Designing a minibinder against a Helicobacter DUF1792 protein

The target is the DUF1792 domain-containing protein from Helicobacter sp. MIT 03-1614.

Target sequence: MKKYLVPHKEYGATEMSQIYATLEKYDFERHYALLKQLFVDKKIVVICGDKVLANVQYSIFEGVKEIFYIYGATKHAYQGVPRLKEQILKFSKDYVLIFALGPAGKALGYEMFKLGYRVLDIGHSIKDYDAYKRNVKMDLQGIAEFFAPDE

Starting binder sequence: MEEEIEKALEKIAKEKGASYVAAEKLREELRKTGELSPETFQAVLEAQDRLIEKLIKKLKEEDKNN

Backbone model:
């Protein structure tokens, strides 16, 4: 079958991703169902901080066809970007790239999108979804870490 | 530097369409109070979820063409 080499036309990035942590009332189930539809039945590579998966009990990525993780530092992520790019380039463009690495991740994600990958930046949704499924509010220290500036 | 950041955000919002309107409300609230009210945050989130619905439709069309 002939395959077009045209890059994906849409780059998806969330502007607001701490939904359960921030709001008392919202249609959370609809929100997370929408997010899951972006990658259900896809082969994915998740680029995220090395602490993001700590104590996660409920994965927003249930139902994906294949998943790999590439970890970057949560702070000072700009310094690790070239290494992350080298790791990502080992995956074919059949893999959807999921970024959850903050501002450095958004920049790298856009770069990979320009190279022809399907790219989605889901912000803080990994921990936000887990907190929702566990019915547990994120404490102030956890919120502060998500908003901490990257140096 | 603030002007350059605002230009970049406006360009991104314009390219995304509906998120531009939501992002503009977010910026206006922050300018007035230095804080994001729950009502404004919820409105921005609802606009973002509508954009996700449109993205899902476009990606499904893209998948059918592959």

Every structure and outcome here is computed, and none comes from a binding measurement.

1. The starting binder is the first working design. In its third helix, Gln48 hydrogen-bonds to the backbone of target Glu15 and Met16, and Ile52 rests against target Leu34 and Leu38. Does Q48F+I52Q reduce predicted binding? Yes, it reduces it, so neither swap is kept. The mutant has no reliable placement on the target. Losing either the hydrogen bonds or the hydrophobic packing could be responsible.

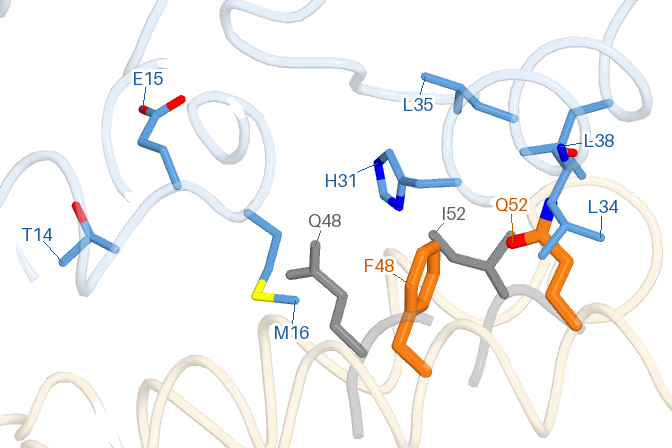
Q48F+I52Q, with old side chains gray, new ones orange and target residues blue, including Glu15, Met16, Leu34 and Leu38. Here and below, any dashes link polar atoms that lie close in one sampled model; the text follows the consensus of the predictions, so the two can differ.

2. Binder Asp49 hydrogen-bonds to target Tyr26 and His31 and forms a salt bridge with Arg30. Is D49S harmful or helpful to the modelled complex? Harmful, and the swap is dropped. No clear binding position emerges. Serine is short and uncharged, so it probably cannot sustain this polar network.

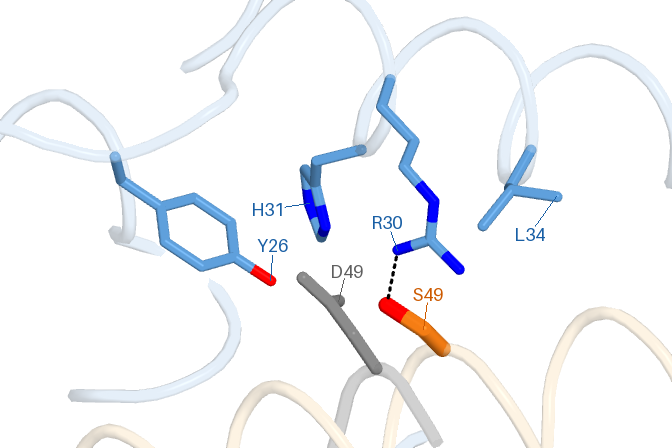
D49S beside target Tyr26, Arg30, His31 and Leu34.

3. Binder Glu46 lies against target Tyr26. Is E46L favourable or unfavourable for predicted binding? Unfavourable, so Glu46 stays. Leucine might seem a reasonable partner for an aromatic ring, but the mutant's placement is uncertain and the contacts do not explain the result.

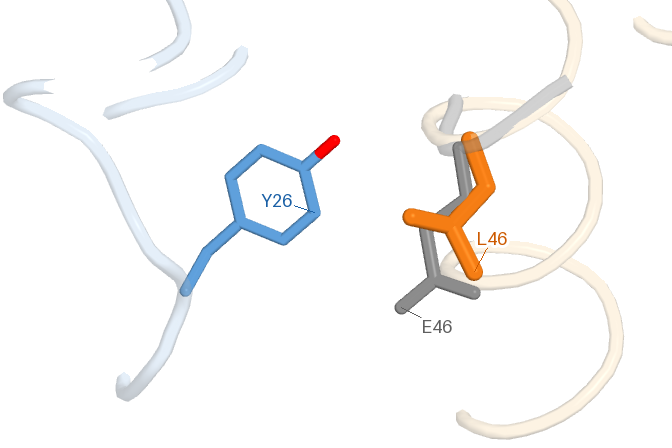
E46L beside target Tyr26.

4. Binder Glu62 touches target His8 and makes a salt bridge with Arg118. What would you expect E62M to do to binding strength, if anything? Probably weaken it, according to the prediction, so the working design stands. The mutant cannot be placed with confidence, perhaps because neutral methionine gives up the charge pair.

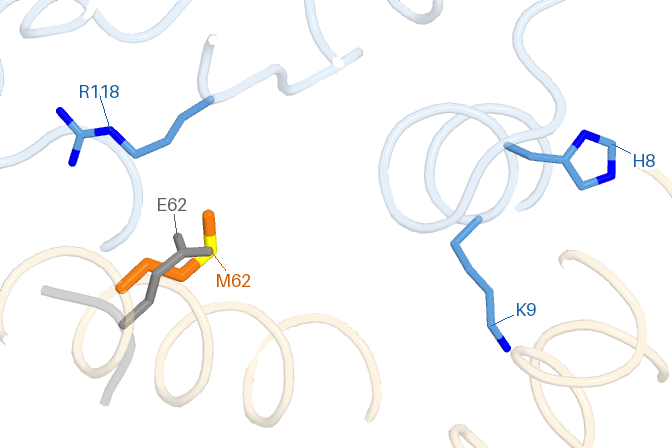
E62M with target His8, Lys9 and Arg118.

5. Binder Ile52 sits against Leu34 and Leu38 on a target helix. Would you keep the I52W mutant or drop it? Drop it; predicted binding suffers. Its interface is unresolved. Tryptophan preserves the hydrophobic character, but its broad rings may fit this patch less well than isoleucine does.

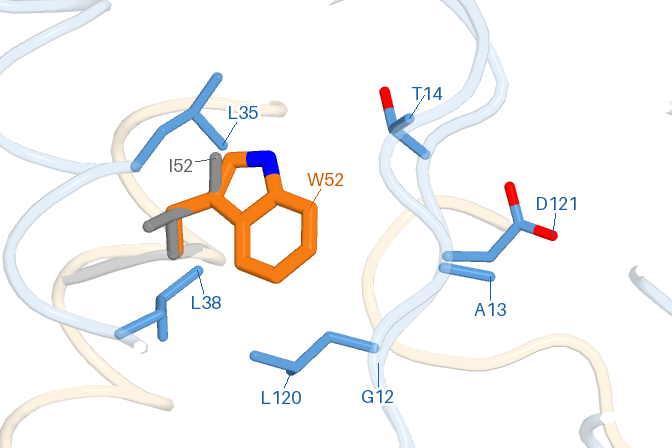
I52W near target Thr14, Leu35, Leu38 and Leu120.

6. Binder Gln42 leans on target Tyr26. Does Q42Y reduce computed binding? Yes, it does, and glutamine is retained. There is no dependable model of the new contacts, so any ring stacking is speculative and the cause remains open.

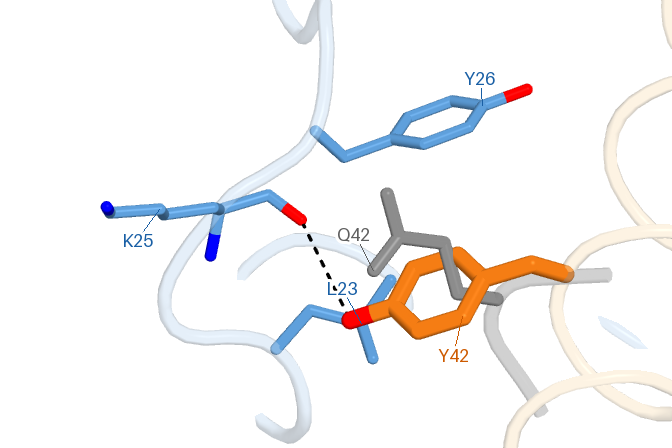
Q42Y with target Leu23, Lys25 and Tyr26.

7. Binder Glu53 pairs its charge with target Arg30 and lies along Leu34. Is E53F harmful or helpful to the complex? It is predicted to be harmful and is set aside. The mutant finds no convincing position. Phenylalanine could suit the leucine, but that probably would not repay the lost salt bridge.

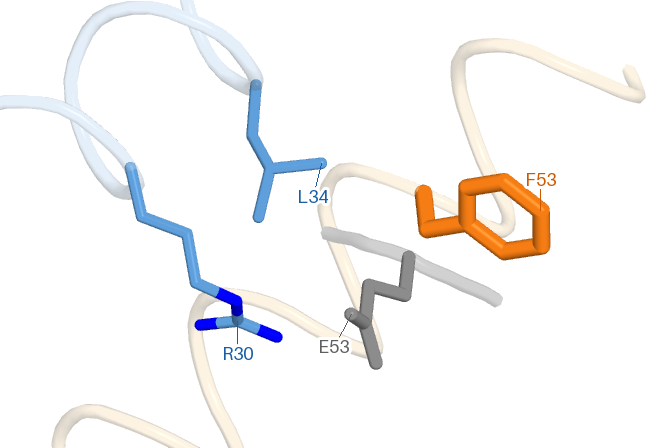
E53F beside target Arg30 and Leu34.

8. Binder Lys58 forms a salt bridge with target Glu10. Would you call K58E favourable or unfavourable for binding? Unfavourable in the prediction, so lysine stays. The new arrangement is uncertain, though reversing the charge plausibly turns attraction into repulsion.

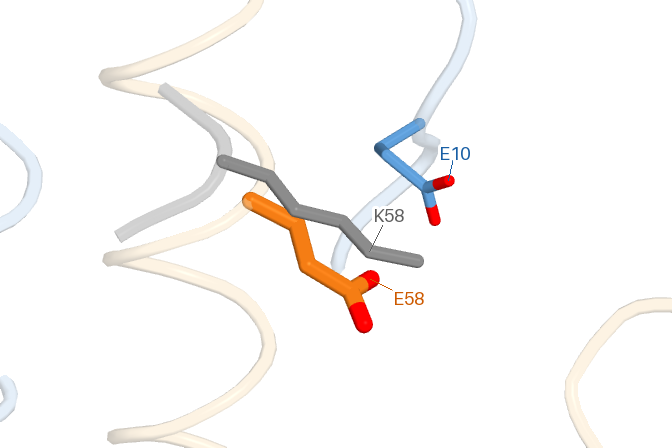
K58E laid onto the earlier design's pose, beside target Glu10.

9. Binder Ile56 nestles among target Leu34, Gln37 and Leu38, while the binder's terminal Asn66 has no lasting target contact. What should I56Y+N66Y do to predicted binding strength? Probably weaken it, and both swaps are discarded. No trustworthy complex emerges. Crowding by tyrosine at position 56 is a likely cause, but the two swaps are not tested separately.

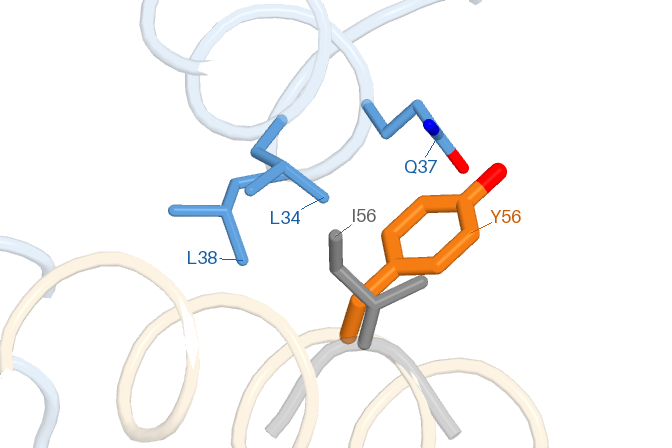
I56Y laid onto the earlier design's pose, with target Leu34, Gln37 and Leu38.

10. Binder Asp49 touches target Leu34 alongside its polar links to Tyr26, Arg30 and His31. Would you keep D49V or drop it? Drop it; computed binding worsens. The mutant's position is unclear. Polar serine and hydrophobic valine both fall short here, which suggests that the carboxylate itself matters.

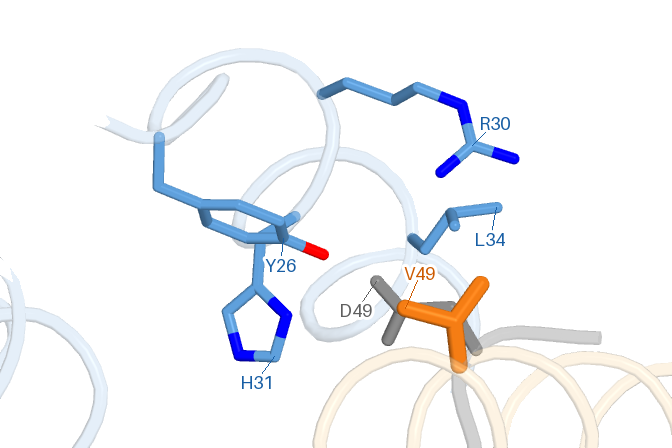
D49V with target Tyr26, Arg30, His31 and Leu34.

11. Binder Lys60 only grazes target Gln37, while binder Glu62 meets target His8 and Arg118. Does K60H+E62I reduce predicted binding? Yes, and the working design is unchanged. The new contacts cannot be assigned. Losing the salt bridge to Arg118 would fit the E62M result, although K60H may contribute.

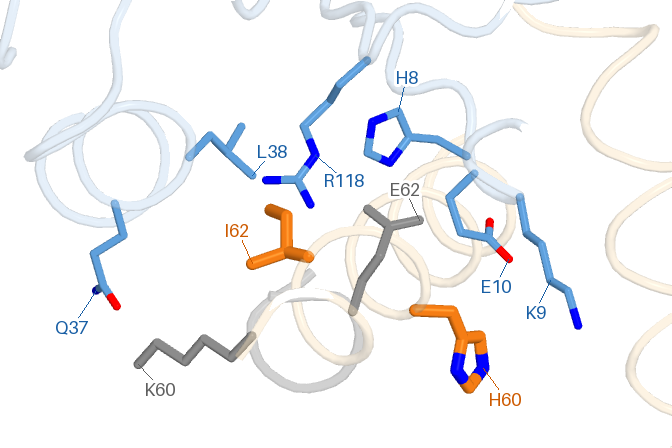
K60H+E62I laid onto the earlier design's pose, near target His8, Gln37 and Arg118.

12. Binder Glu53 reaches target Arg30, and binder Ile56 contacts target Leu34, Gln37 and Leu38. Is E53D+I56L harmful or helpful to the modelled complex? Harmful, so neither swap goes forward. The mutant lacks a well-defined placement. Both swaps conserve chemistry, so aspartate's shorter reach, leucine's different branching, or both may be at fault.

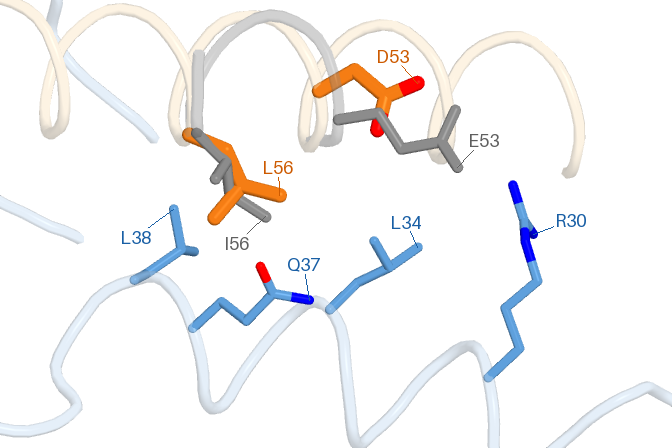
E53D+I56L laid onto the earlier design's pose, with target Arg30, Leu34, Gln37 and Leu38.

13. Thr33, in the binder's second helix, makes no consistent contact with the target. Is T33K favourable or unfavourable for predicted binding? Favourable, and this mutant becomes the working design. Lys33 has no regular target partner either, yet the binder shifts. Its Arg31 now hydrogen-bonds to the backbone of target Glu145 and Ala148 and touches Pro149, while its Phe41 leaves target Met16. The effect seems indirect, and the contacts do not show how lysine causes it.

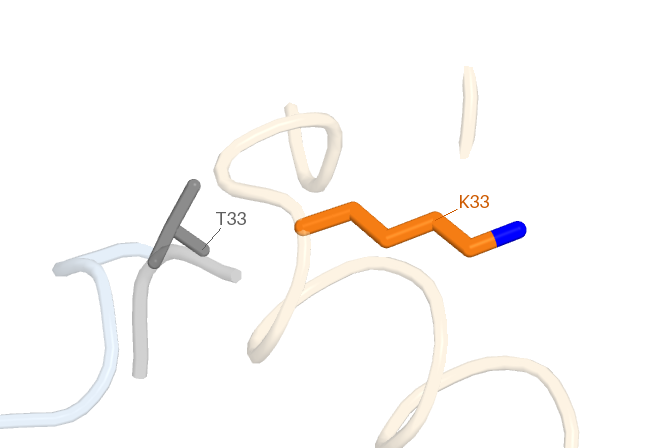
T33K with the old binder laid onto the new pose and no target residue near enough to draw.

14. Binder Lys16, in a loop, brushes target Tyr110, and binder Leu59 now rests on target Glu10. What would you expect K16P+L59Q to do to binding strength? Probably strengthen it, by the prediction, so both swaps join T33K in the working design. Pro16 sits against target Tyr110 and Phe113, while Gln59 lightly touches target Gln37, Leu38, Lys42 and Leu120. The binder moves again: its Gly17 gains a backbone-to-backbone hydrogen bond with target Asp121, and its Tyr20 meets target Leu35 and Ile122. Binder Glu24 leaves the like-charged target Glu15, and binder Arg31 loses target Glu145 and Pro149. Proline may suit the aromatic patch and stiffen the loop, but neither swap can be credited alone.

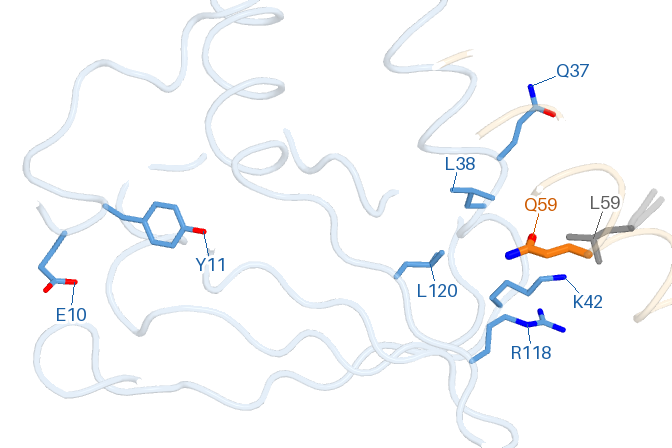
L59Q among target Glu10, Gln37, Leu38, Lys42, Arg118 and Leu120.

15. Binder Phe41, in the third helix, presses against target Ile19, Thr22, Leu23 and Phe146. Would you keep F41A or drop it? Keep it; predicted binding improves greatly, and the swap enters the working design. Ala41 only skims target Leu23. Elsewhere, binder Val21 reaches target Gly123, and binder Glu24 hydrogen-bonds to target His124, though it also nears the like-charged Asp128. Binder Arg27 and Arg31 lose target Phe146 and Ala148, respectively. The bulky ring may have kept the second helix from seating well, despite making contacts of its own.

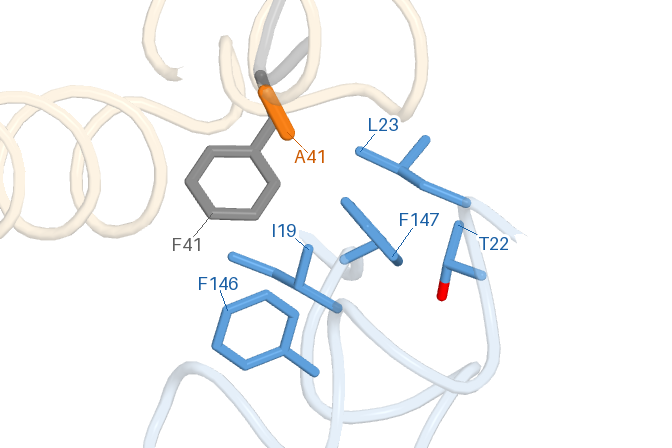
F41A with target Ile19, Thr22, Leu23, Phe146 and Phe147.

16. Binder Glu62 still forms its salt bridge with target Arg118. Does E62M reduce predicted binding in this newer working design? Yes, so glutamate stays. Met62 lies against Arg118 without pairing charges, and binder Arg27 loses its salt bridge to target Glu15. Every swap tried at position 62 is consistent with a preference for negative charge.

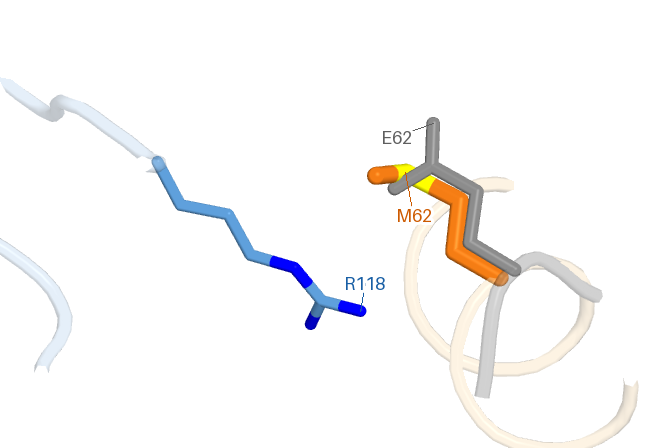
E62M beside target Arg118.

17. Binder Gln42 touches target Leu23 and Tyr26, and binder Ile56 covers target Leu34, Gln37 and Leu38. Is Q42E+I56K harmful or helpful to the modelled complex? Very harmful, and both swaps are rejected. No reliable binding position remains. Burying a charged lysine against leucines is probably costly, although the new charge at position 42 may share the blame.

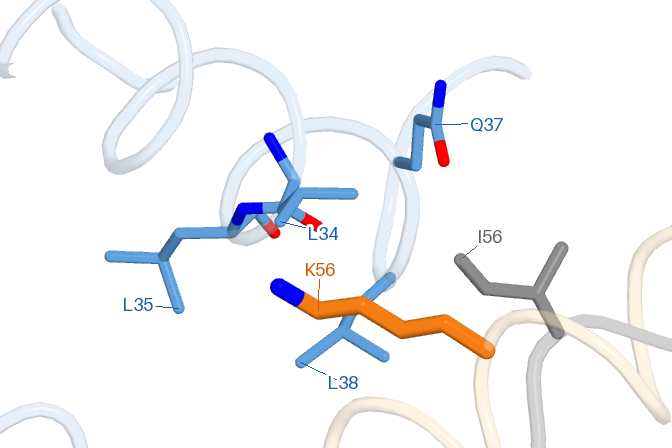
I56K with target Leu34, Leu35, Gln37 and Leu38.

The best design of the series carries K16P+T33K+F41A+L59Q. It ranks far above the starting binder in predicted binding, and its interface is modelled with confidence.

Final binder sequence: MEEEIEKALEKIAKEPGASYVAAEKLREELRKKGELSPETAQAVLEAQDRLIEKLIKKQKEEDKNN

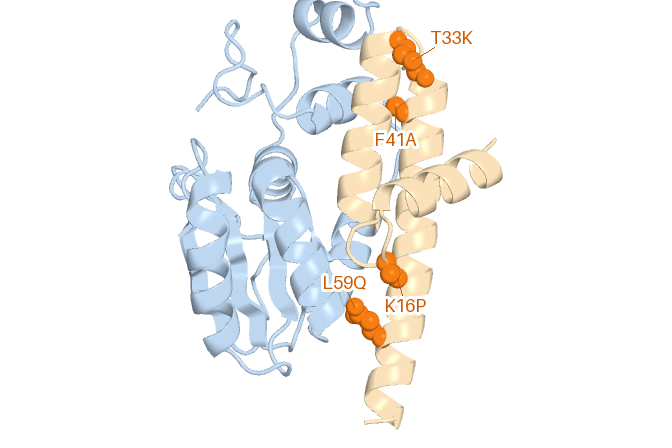
The whole final complex, with the target pale blue, the binder pale orange and side chains that differ from the start as orange spheres.

Against this target, the predictions favor a third helix that combines aliphatic packing with well-placed acids. Isoleucines at binder positions 52 and 56 cover target Leu34 and Leu38. Binder Asp49 hydrogen-bonds to target Tyr26 and His31, binder Glu53 pairs with target Arg30, and binder Glu62 and Asp63 pair with target Arg118. Position 41 does much better with alanine than with phenylalanine, and glutamine remains the preferred residue of those tried at 42.

The favored designs also engage the target through the binder's second helix and the loop before it. Pro16 meets target Phe113, Gly17 bonds to the backbone of target Asp121, and binder Tyr20, Val21 and Glu24 lie along target residues 121 to 125. Binder Pro16 and Gln59 are supported only as a pair, and Lys33 appears to help indirectly.

The predictions argue against removing the acids at binder positions 49, 53 and 62, or introducing Leu46 or Glu58, although those last two are tried only in the starting binder. Large aromatic, polar or charged side chains at 52 and 56 also look best avoided, with the caution that most of this evidence comes from paired swaps.